User: The target is a Fido domain-containing protein from an Actinomycetes bacterium.

Target sequence: MSSDPRIRYIDIEDIASLIAHLGIGPIRDVGLIESSLHRPRAVVFGMETYPDLLEKAAALLHSLARNHALFDGNKRIAWASMVLFLRLNGLRVRANTLENLEFMLECARGDLELEQITDWLREHSDPVA

Starting binder sequence: SEEEEEEEREEAVEEAFEEFLSLIQMAYLLSDDKVLNSPEAVDKLVEFFKEFLEDEGIEADPETLEAIRRQLESLVSR

Here is the predicted structure of the unmutated complex.
Amino acid sequence: MSSDPRIRYIDIEDIASLIAHLGIGPIRDVGLIESSLHRPRAVVFGMETYPDLLEKAAALLHSLARNHALFDGNKRIAWASMVLFLRLNGLRVRANTLENLEFMLECARGDLELEQITDWLREHSDPVA
Amino acid sequence: SEEEEEEEREEAVEEAFEEFLSLIQMAYLLSDDKVLNSPEAVDKLVEFFKEFLEDEGIEADPETLEAIRRQLESLVSR
Repeated sequence: MSSDPRIRYIDIEDIASLIAHLGIGPIRDVGLIESSLHRPRAVVFGMETYPDLLEKAAALLHSLARNHALFDGNKRIAWASMVLFLRLNGLRVRANTLENLEFMLECARGDLELEQITDWLREHSDPVA
Repeated sequence: SEEEEEEEREEAVEEAFEEFLSLIQMAYLLSDDKVLNSPEAVDKLVEFFKEFLEDEGIEADPETLEAIRRQLESLVSR
């Protein structure tokens, strides 16, 4: 029992909405989607694996970018879900187009560890004005 | 045949470029700064696309990359 109850998490209905708005998908493996959506809440030995909000966002992004849960648009759903997760919790990503693109490509090909993703988010996340 | 192999390679590059364009569009729509119209930006996009092709195991010759550069120049000038 270590989760902050005020944190808003992405659910499968949010994924379906993002899929529809982006024109991607369809879902290939619902179990992989559910697995990714759960990662921010992961608990091991009674302790959250990702206790910090930005660590949770990084875990979500990292999982969706790599697990191939959609037939099309896996990079886009991963990034959009992470952005939405931050937005639900009062944060927005602050980066230019080239920074966003480079980061998205690095995440998708597995060049960044979770700590590096979290660090990038710390440098590029601001409160929603 | 060589002609068939070249056609397959060109199709693979075109498909990769279409995916790359969709990623650019998303990166742009979610960006805080909507500025992309500089020669330096085109150079970076070409560099990123070369890396994207390498990750997909796709070869592209210099003439194909030059054609891609021109398409990216057209894109950023809009």

Advisor: All structures and binding outcomes here are computational predictions, and none has been measured.

User: Tell me whether the Ser22Gly, Met26Leu variant gains or loses affinity for the target.

Advisor: Neither; predicted affinity is about the same, so the starting design remains the baseline. In the binder's first helix, Gly22 only grazes the target's Arg76, against which serine rested. Leu26 keeps methionine's contacts with the target's Arg76 and Trp79 but misses its Leu22, apparently a tolerable loss.

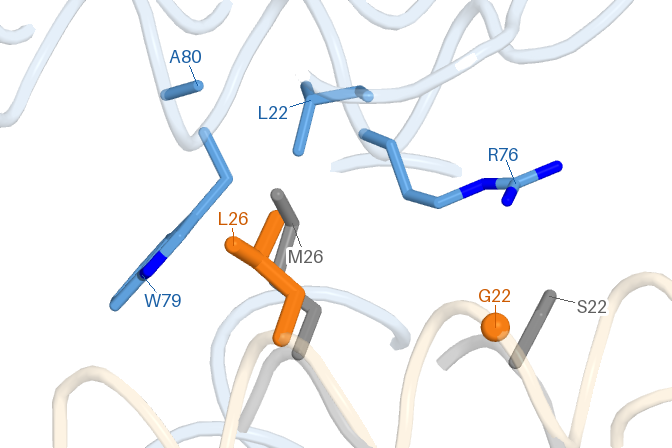
Ser22Gly and Met26Leu near the target's Leu22, Arg76 and Trp79, with old side chains gray, new ones orange and target residues blue. Only one of the repeated predictions is pictured each time, with dashes for its possible hydrogen bonds; the text follows the consensus of the predictions, so the two can differ.

User: Is Gln25Arg with Val35Asp bad news for binding?

Advisor: No, it is predicted to be neither good nor bad. Position 25, in the first helix, and position 35, in the following loop, make no lasting target contact before or after, which may explain why both accept a charge.

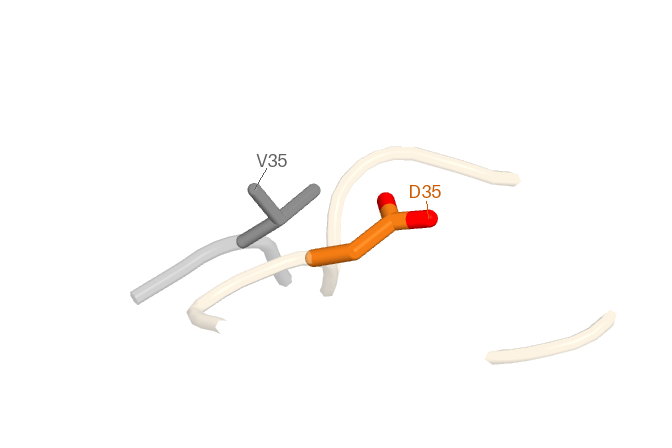
Val35Asp, with no target residue near enough to draw.

User: How would Ser31Val with Phe48Ile change engagement with the target?

Advisor: It greatly weakens predicted engagement. Valine lacks the hydroxyl of the loop's Ser31 and loses its hydrogen bond to the target's Thr97, while the binder's Asp32 lets go of the target's Arg94 and Ala95. In the second helix, Ile48 still meets the target's Leu101 and Glu102 but no longer its Leu105. Either change could be responsible.

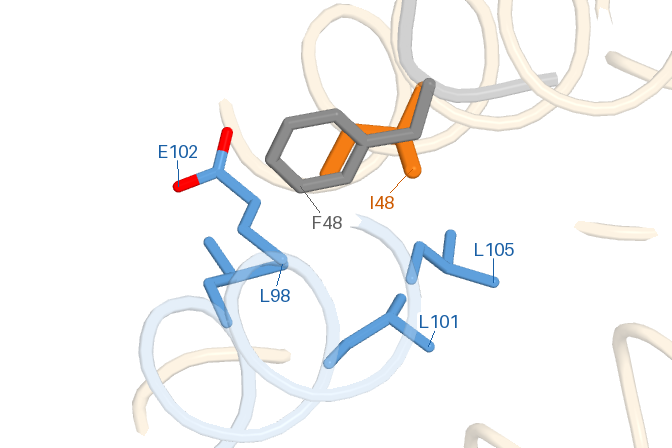
Phe48Ile beside the target's Leu101, Glu102 and Leu105.

User: Does the Met26Tyr, Leu30Ile variant gain or lose affinity?

Advisor: It loses affinity in the prediction. Tyr26 trades the target's Arg76 for Ala80, and Ile30 adds the target's Asn100 to its Trp79 contact. The binder's Ala27 loses its backbone hydrogen bond to Asn100, so the bulky ring or the branched isoleucine may shift how the first helix sits.

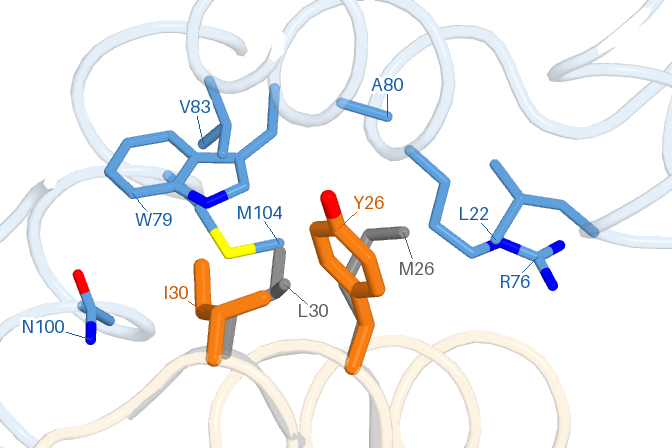
Met26Tyr and Leu30Ile near the target's Arg76, Trp79, Ala80 and Asn100.

User: Would Leu23Lys with Ile24Tyr be bad news for binding?

Advisor: Yes, the prediction is very bad news, with no reliable bound arrangement. In the first helix, Leu23 lay against the target's Lys75, Arg76 and Met104, while Ile24 only brushed its Thr97 and Leu101. Lysine would bring a positive charge beside two others, a plausible cause, though the larger tyrosine may contribute.

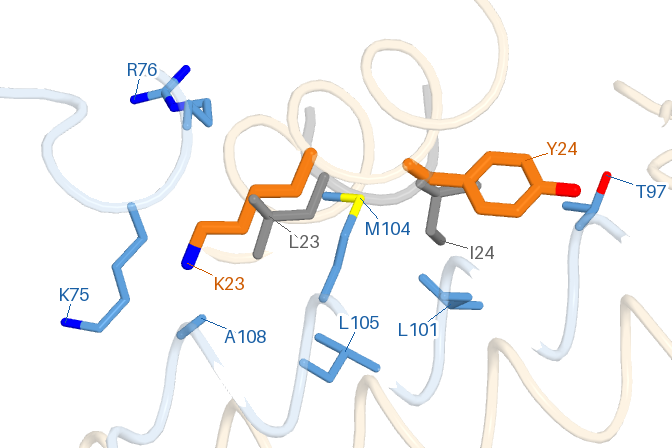
Leu23Lys and Ile24Tyr near the target's Lys75, Arg76, Leu101 and Met104.

User: What do Ser22His and Tyr28Gln do to engagement?

Advisor: They leave predicted engagement roughly unchanged. His22 rests on the target's Arg76 as serine did, and Gln28 takes over tyrosine's contact with the target's Thr97. That contact does not seem to require an aromatic ring.

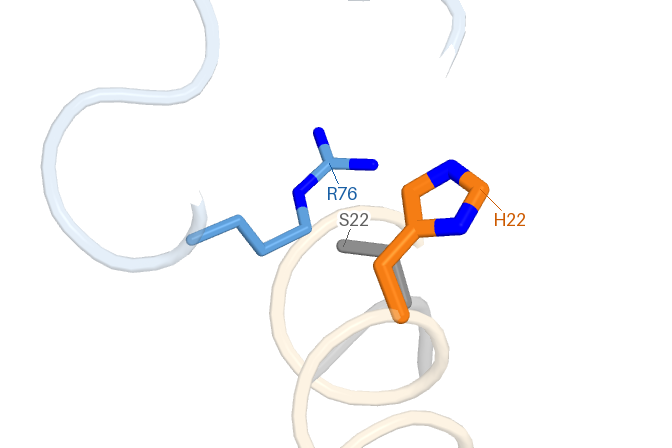
Ser22His beside the target's Arg76.

User: Tell me whether Asp33Ile with Phe48Leu gains or loses affinity.

Advisor: It is predicted to lose affinity. Ile33, in the loop, still touches the target's Asn96, and Leu48 keeps the target's Leu101, Glu102 and Leu105. Elsewhere, the binder's Ala27 loses its hydrogen bond to the target's Asn100, and Ser31 its snug fit against the target's Thr97. Replacing the charged aspartate may unsettle the loop, but the two effects cannot be separated.

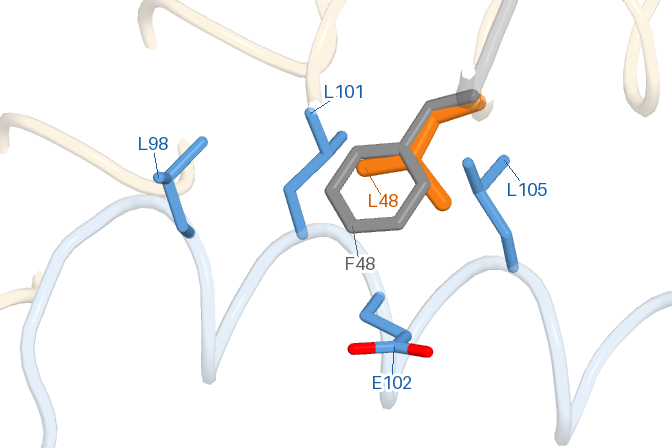
Phe48Leu beside the target's Leu101, Glu102 and Leu105.

User: Is Tyr28Met with Leu45Asp bad news for binding?

Advisor: Yes, predicted binding is far weaker. Met28 scarcely reaches the target's Thr97, and Asp45, in the second helix, gives up leucine's close contact with the target's Leu98. The binder's Leu36 also leaves both residues. A carboxylate is a poor partner for leucine, so it may break up this hydrophobic cluster.

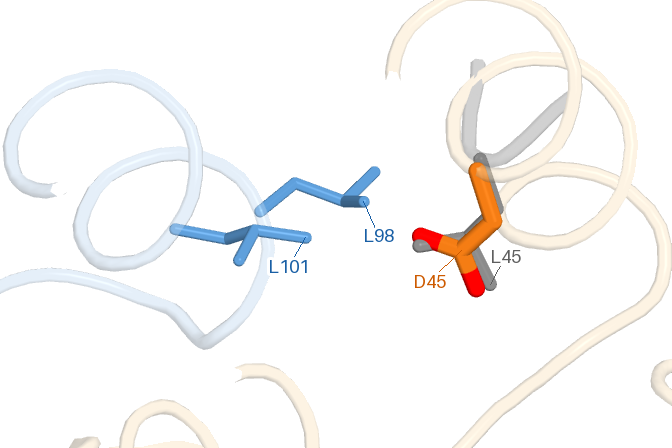
Leu45Asp near the target's Leu98 and Leu101.

User: How would Ala27Ile with Asp55Ser change engagement?

Advisor: It strengthens predicted engagement, and this variant becomes the baseline. Ile27, in the first helix, keeps alanine's contacts with the target's Thr97, Asn100 and Leu101 and also reaches Trp79 and Met104, though the backbone hydrogen bond goes. Ser55, in the second helix, still touches the target's Arg109 but without aspartate's salt bridge. Filling hydrophobic space at 27 is the likelier source of the gain, although neither change appears alone.

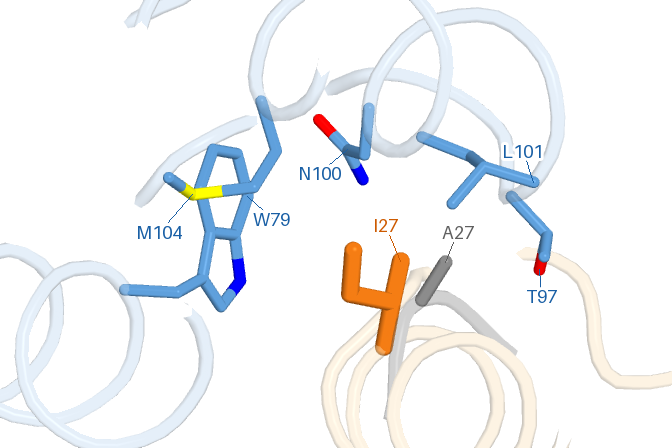
Ala27Ile among the target's Trp79, Thr97, Asn100, Leu101 and Met104.

User: From that baseline, does Ile27Met with Ala41Arg gain or lose affinity?

Advisor: It loses a great deal of predicted affinity. Met27 drops the target's Thr97, and the binder's Ser31 loses both its fit there and a hydrogen bond to the target's Asn100. Arg41 lies against the target's Leu98, which alanine hardly reached. Flexible methionine may fill the space less well than isoleucine, or arginine may intrude on a nonpolar patch.

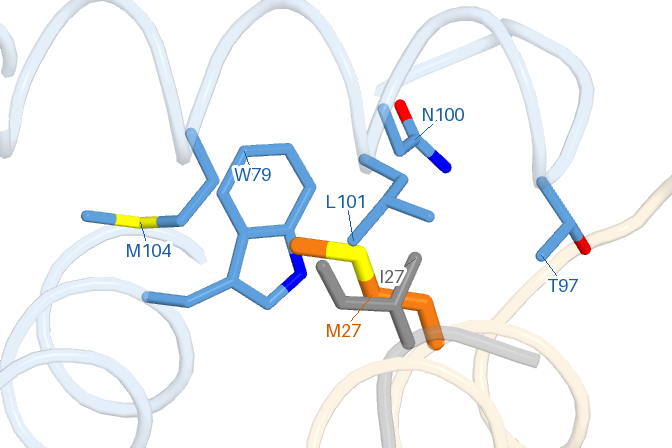
Ile27Met among the target's Trp79, Thr97, Asn100, Leu101 and Met104.

User: Are Met26Asp and Phe48Asn bad news for binding?

Advisor: Yes, binding is expected to weaken. Asp26 forms a salt bridge with the target's Arg76 but abandons its Leu22 and Trp79. Asn48 retains the target's Leu101 and Leu105 while losing Leu98 and Glu102. The new charge pair apparently cannot repay the lost hydrophobic contact.

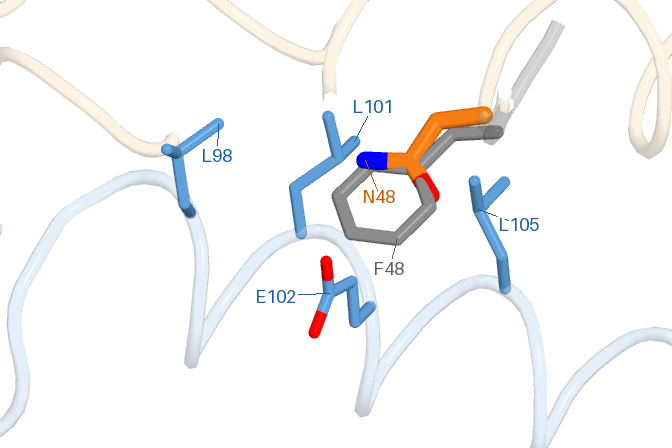
Phe48Asn near the target's Leu98, Leu101, Glu102 and Leu105.

User: How would Asp33Leu with Glu51Tyr affect engagement?

Advisor: It sharply weakens predicted engagement, leaving no trustworthy model of the complex. Asp33 touched the target's Asn96, and Glu51, in the second helix, formed a salt bridge with the target's Arg109. Both changes remove negative charge, and tyrosine cannot replace that ion pair, but there are no new contacts to interpret.

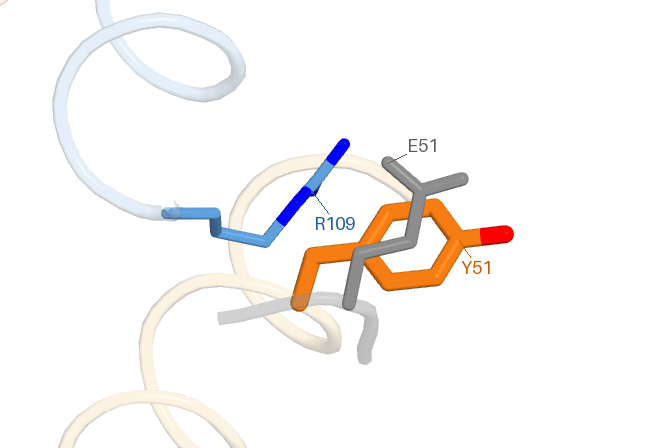
Glu51Tyr beside the target's Arg109.

User: Does the Leu23Lys, Asp32Glu variant gain or lose affinity?

Advisor: It loses predicted affinity heavily, again with no dependable bound structure. In this baseline, Leu23 meets the target's Lys75, Leu101, Met104 and Leu105, and Asp32 pairs with the target's Arg92 and Arg94. Glutamate preserves the charge, so suspicion falls on lysine, which has now appeared in both of its pairings without a stable fit.

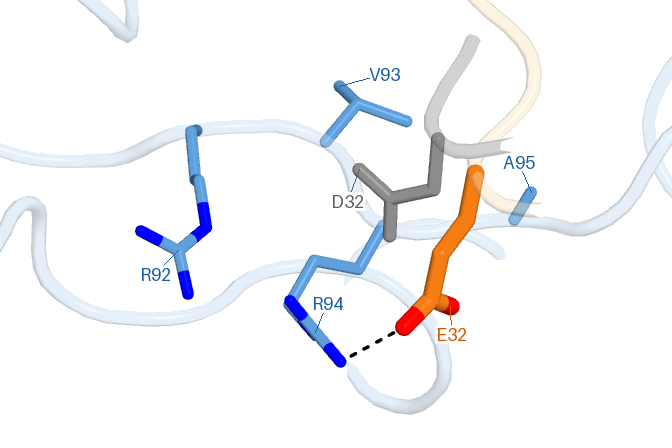
Asp32Glu near the target's Arg92 and Arg94.

User: Would Ser22Thr with Tyr28Leu be bad news for binding?

Advisor: Yes, very bad news in the prediction. Thr22 gains a hydrogen bond to the target's Arg76, and Leu28 still touches the target's Thr97. However, the binder's Glu19 loses its salt bridge to the target's Lys75, and Leu23 leaves the target's Met104 and Leu105. The first helix may have shifted, though the contacts at the changed positions do not explain why.

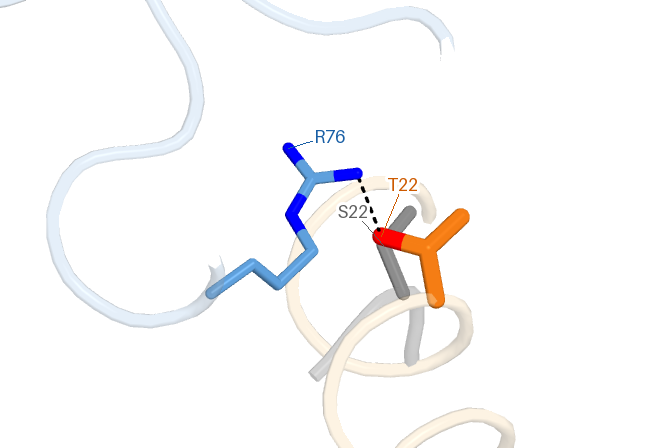
Ser22Thr beside the target's Arg76.

User: How would Leu30Gly with Thr64Asp change engagement?

Advisor: It leaves predicted engagement about the same, and the baseline stands. Leu30 only skims the target's Trp79 here, so glycine probably gives up little by losing that contact. Position 64, in the third helix, has no lasting target contact with either side chain.

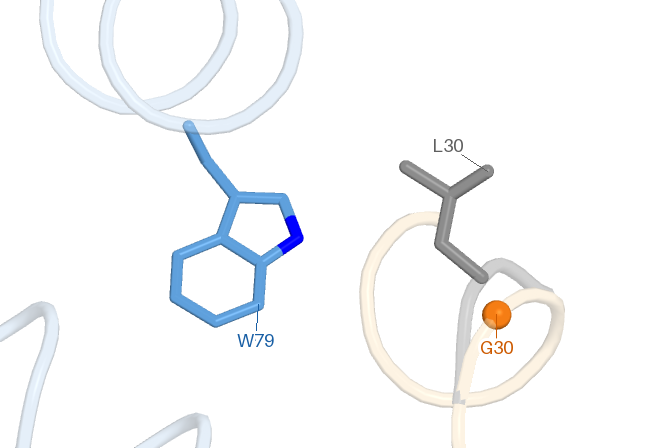
Leu30Gly near the target's Trp79.

User: Tell me whether Met26Gln with Glu51Tyr gains or loses affinity.

Advisor: It loses predicted affinity. Gln26 hydrogen-bonds to the backbone of the target's Arg76 but leaves its Trp79. Tyr51 lies against the target's Leu105 and Arg109 without glutamate's salt bridge, and the binder's Glu19 loses its pairing with the target's Lys75. The new contacts seem a poor exchange for the old.

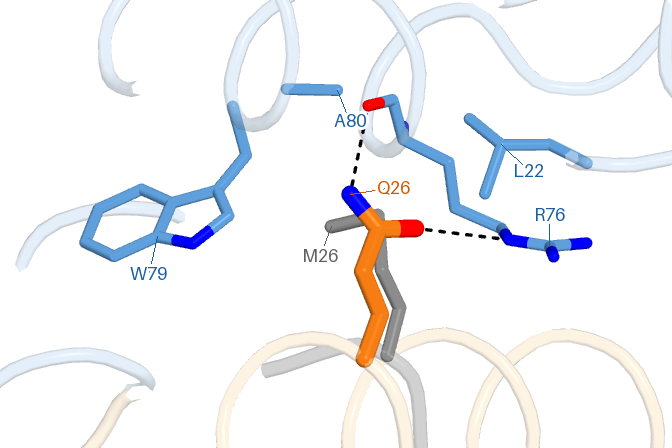
Met26Gln near the target's Leu22, Arg76 and Trp79.

User: Is Leu23Ala with Leu36Phe bad news for binding?

Advisor: Yes, modelled binding is much weaker. Ala23 touches only the target's Arg76, giving up Lys75, Leu101, Met104 and Leu105. In the loop, Phe36 keeps the target's Thr97 but loses Leu98. Alanine probably leaves a hydrophobic gap, though phenylalanine may share the blame.

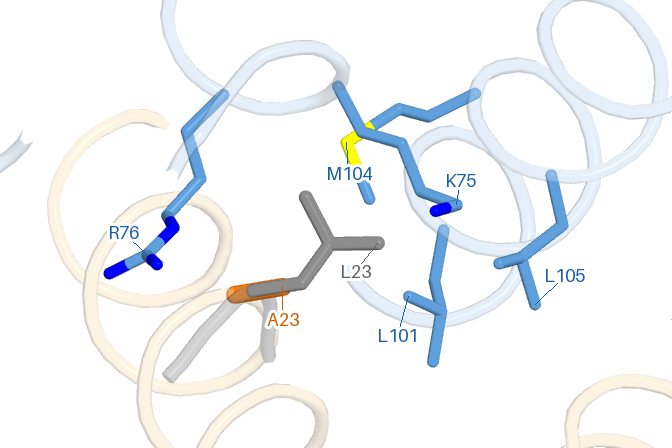
Leu23Ala near the target's Lys75, Arg76, Leu101, Met104 and Leu105.

User: What do Ile24Val and Phe48Leu do to engagement?

Advisor: They strengthen predicted engagement, and this variant becomes the baseline. Val24 keeps isoleucine's contact with the target's Leu101. Leu48 holds the target's Leu101 and Glu102 but releases Leu98 and Leu105. Meanwhile, the binder's Lys44 gains a salt bridge to Glu102, and Leu23 regains the target's Arg76. Smaller hydrophobic side chains may let the helices settle more closely. Phe48Leu also appeared with Asp33Ile in a weaker variant, so its effect may depend on the surrounding sequence.

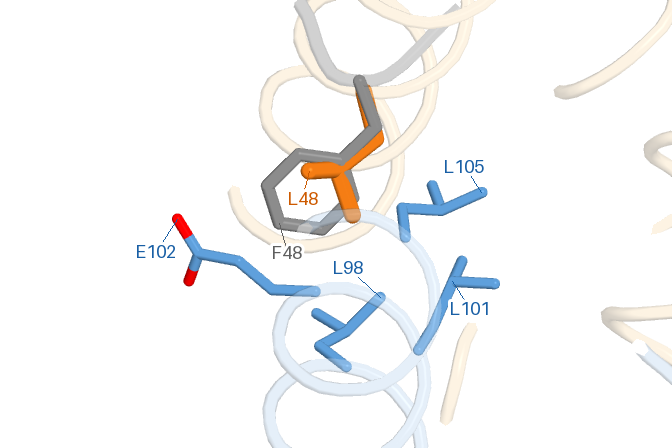
Phe48Leu near the target's Leu98, Leu101, Glu102 and Leu105.

User: Which design is best overall, and what does this target want from a binder?

Advisor: The best carries Ile24Val, Ala27Ile, Phe48Leu and Asp55Ser. It is predicted to bind better than the starting design, with a confidently modelled interface.

Final binder sequence: SEEEEEEEREEAVEEAFEEFLSLVQMIYLLSDDKVLNSPEAVDKLVELFKEFLESEGIEADPETLEAIRRQLESLVSR

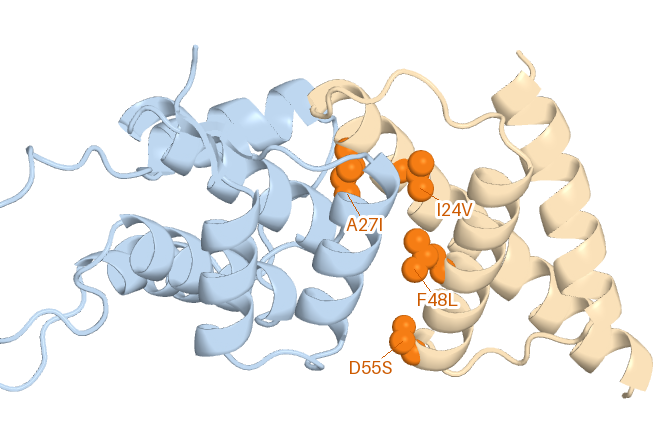
The final complex, with the target pale blue, the binder pale orange and side chains that differ from the start as orange spheres.

Because the changes came in pairs, preferences at single positions are inferences. The predictions favor a hydrophobic core in which the binder's Leu23 and Ile27 cover the target's Leu101 and Met104, with Ile27 also reaching Trp79. Methionine or leucine suits binder position 26, against the same tryptophan. The binder's Phe20, Val24 and Leu48 surround the target's Leu101, Leu36 and Leu45 cover its Leu98, and Phe52 meets its Leu105.

Around this core, they favor complementary charges: the binder's Glu19, Asp32, Lys44 and Glu51 pair with the target's Lys75, Arg92, Glu102 and Arg109, respectively. In the binder's loop, they favor keeping the hydrogen-bonding Ser31 and the acidic Asp33. Binder positions 25, 30, 35 and 64 appear more forgiving.

The predictions argue against shrinking or charging the binder's Leu23, putting a charge at 45, placing polar side chains at 26 or 48, and replacing Glu51 with tyrosine. An added hydrogen bond or salt bridge does not appear to be worth disturbing the hydrophobic core.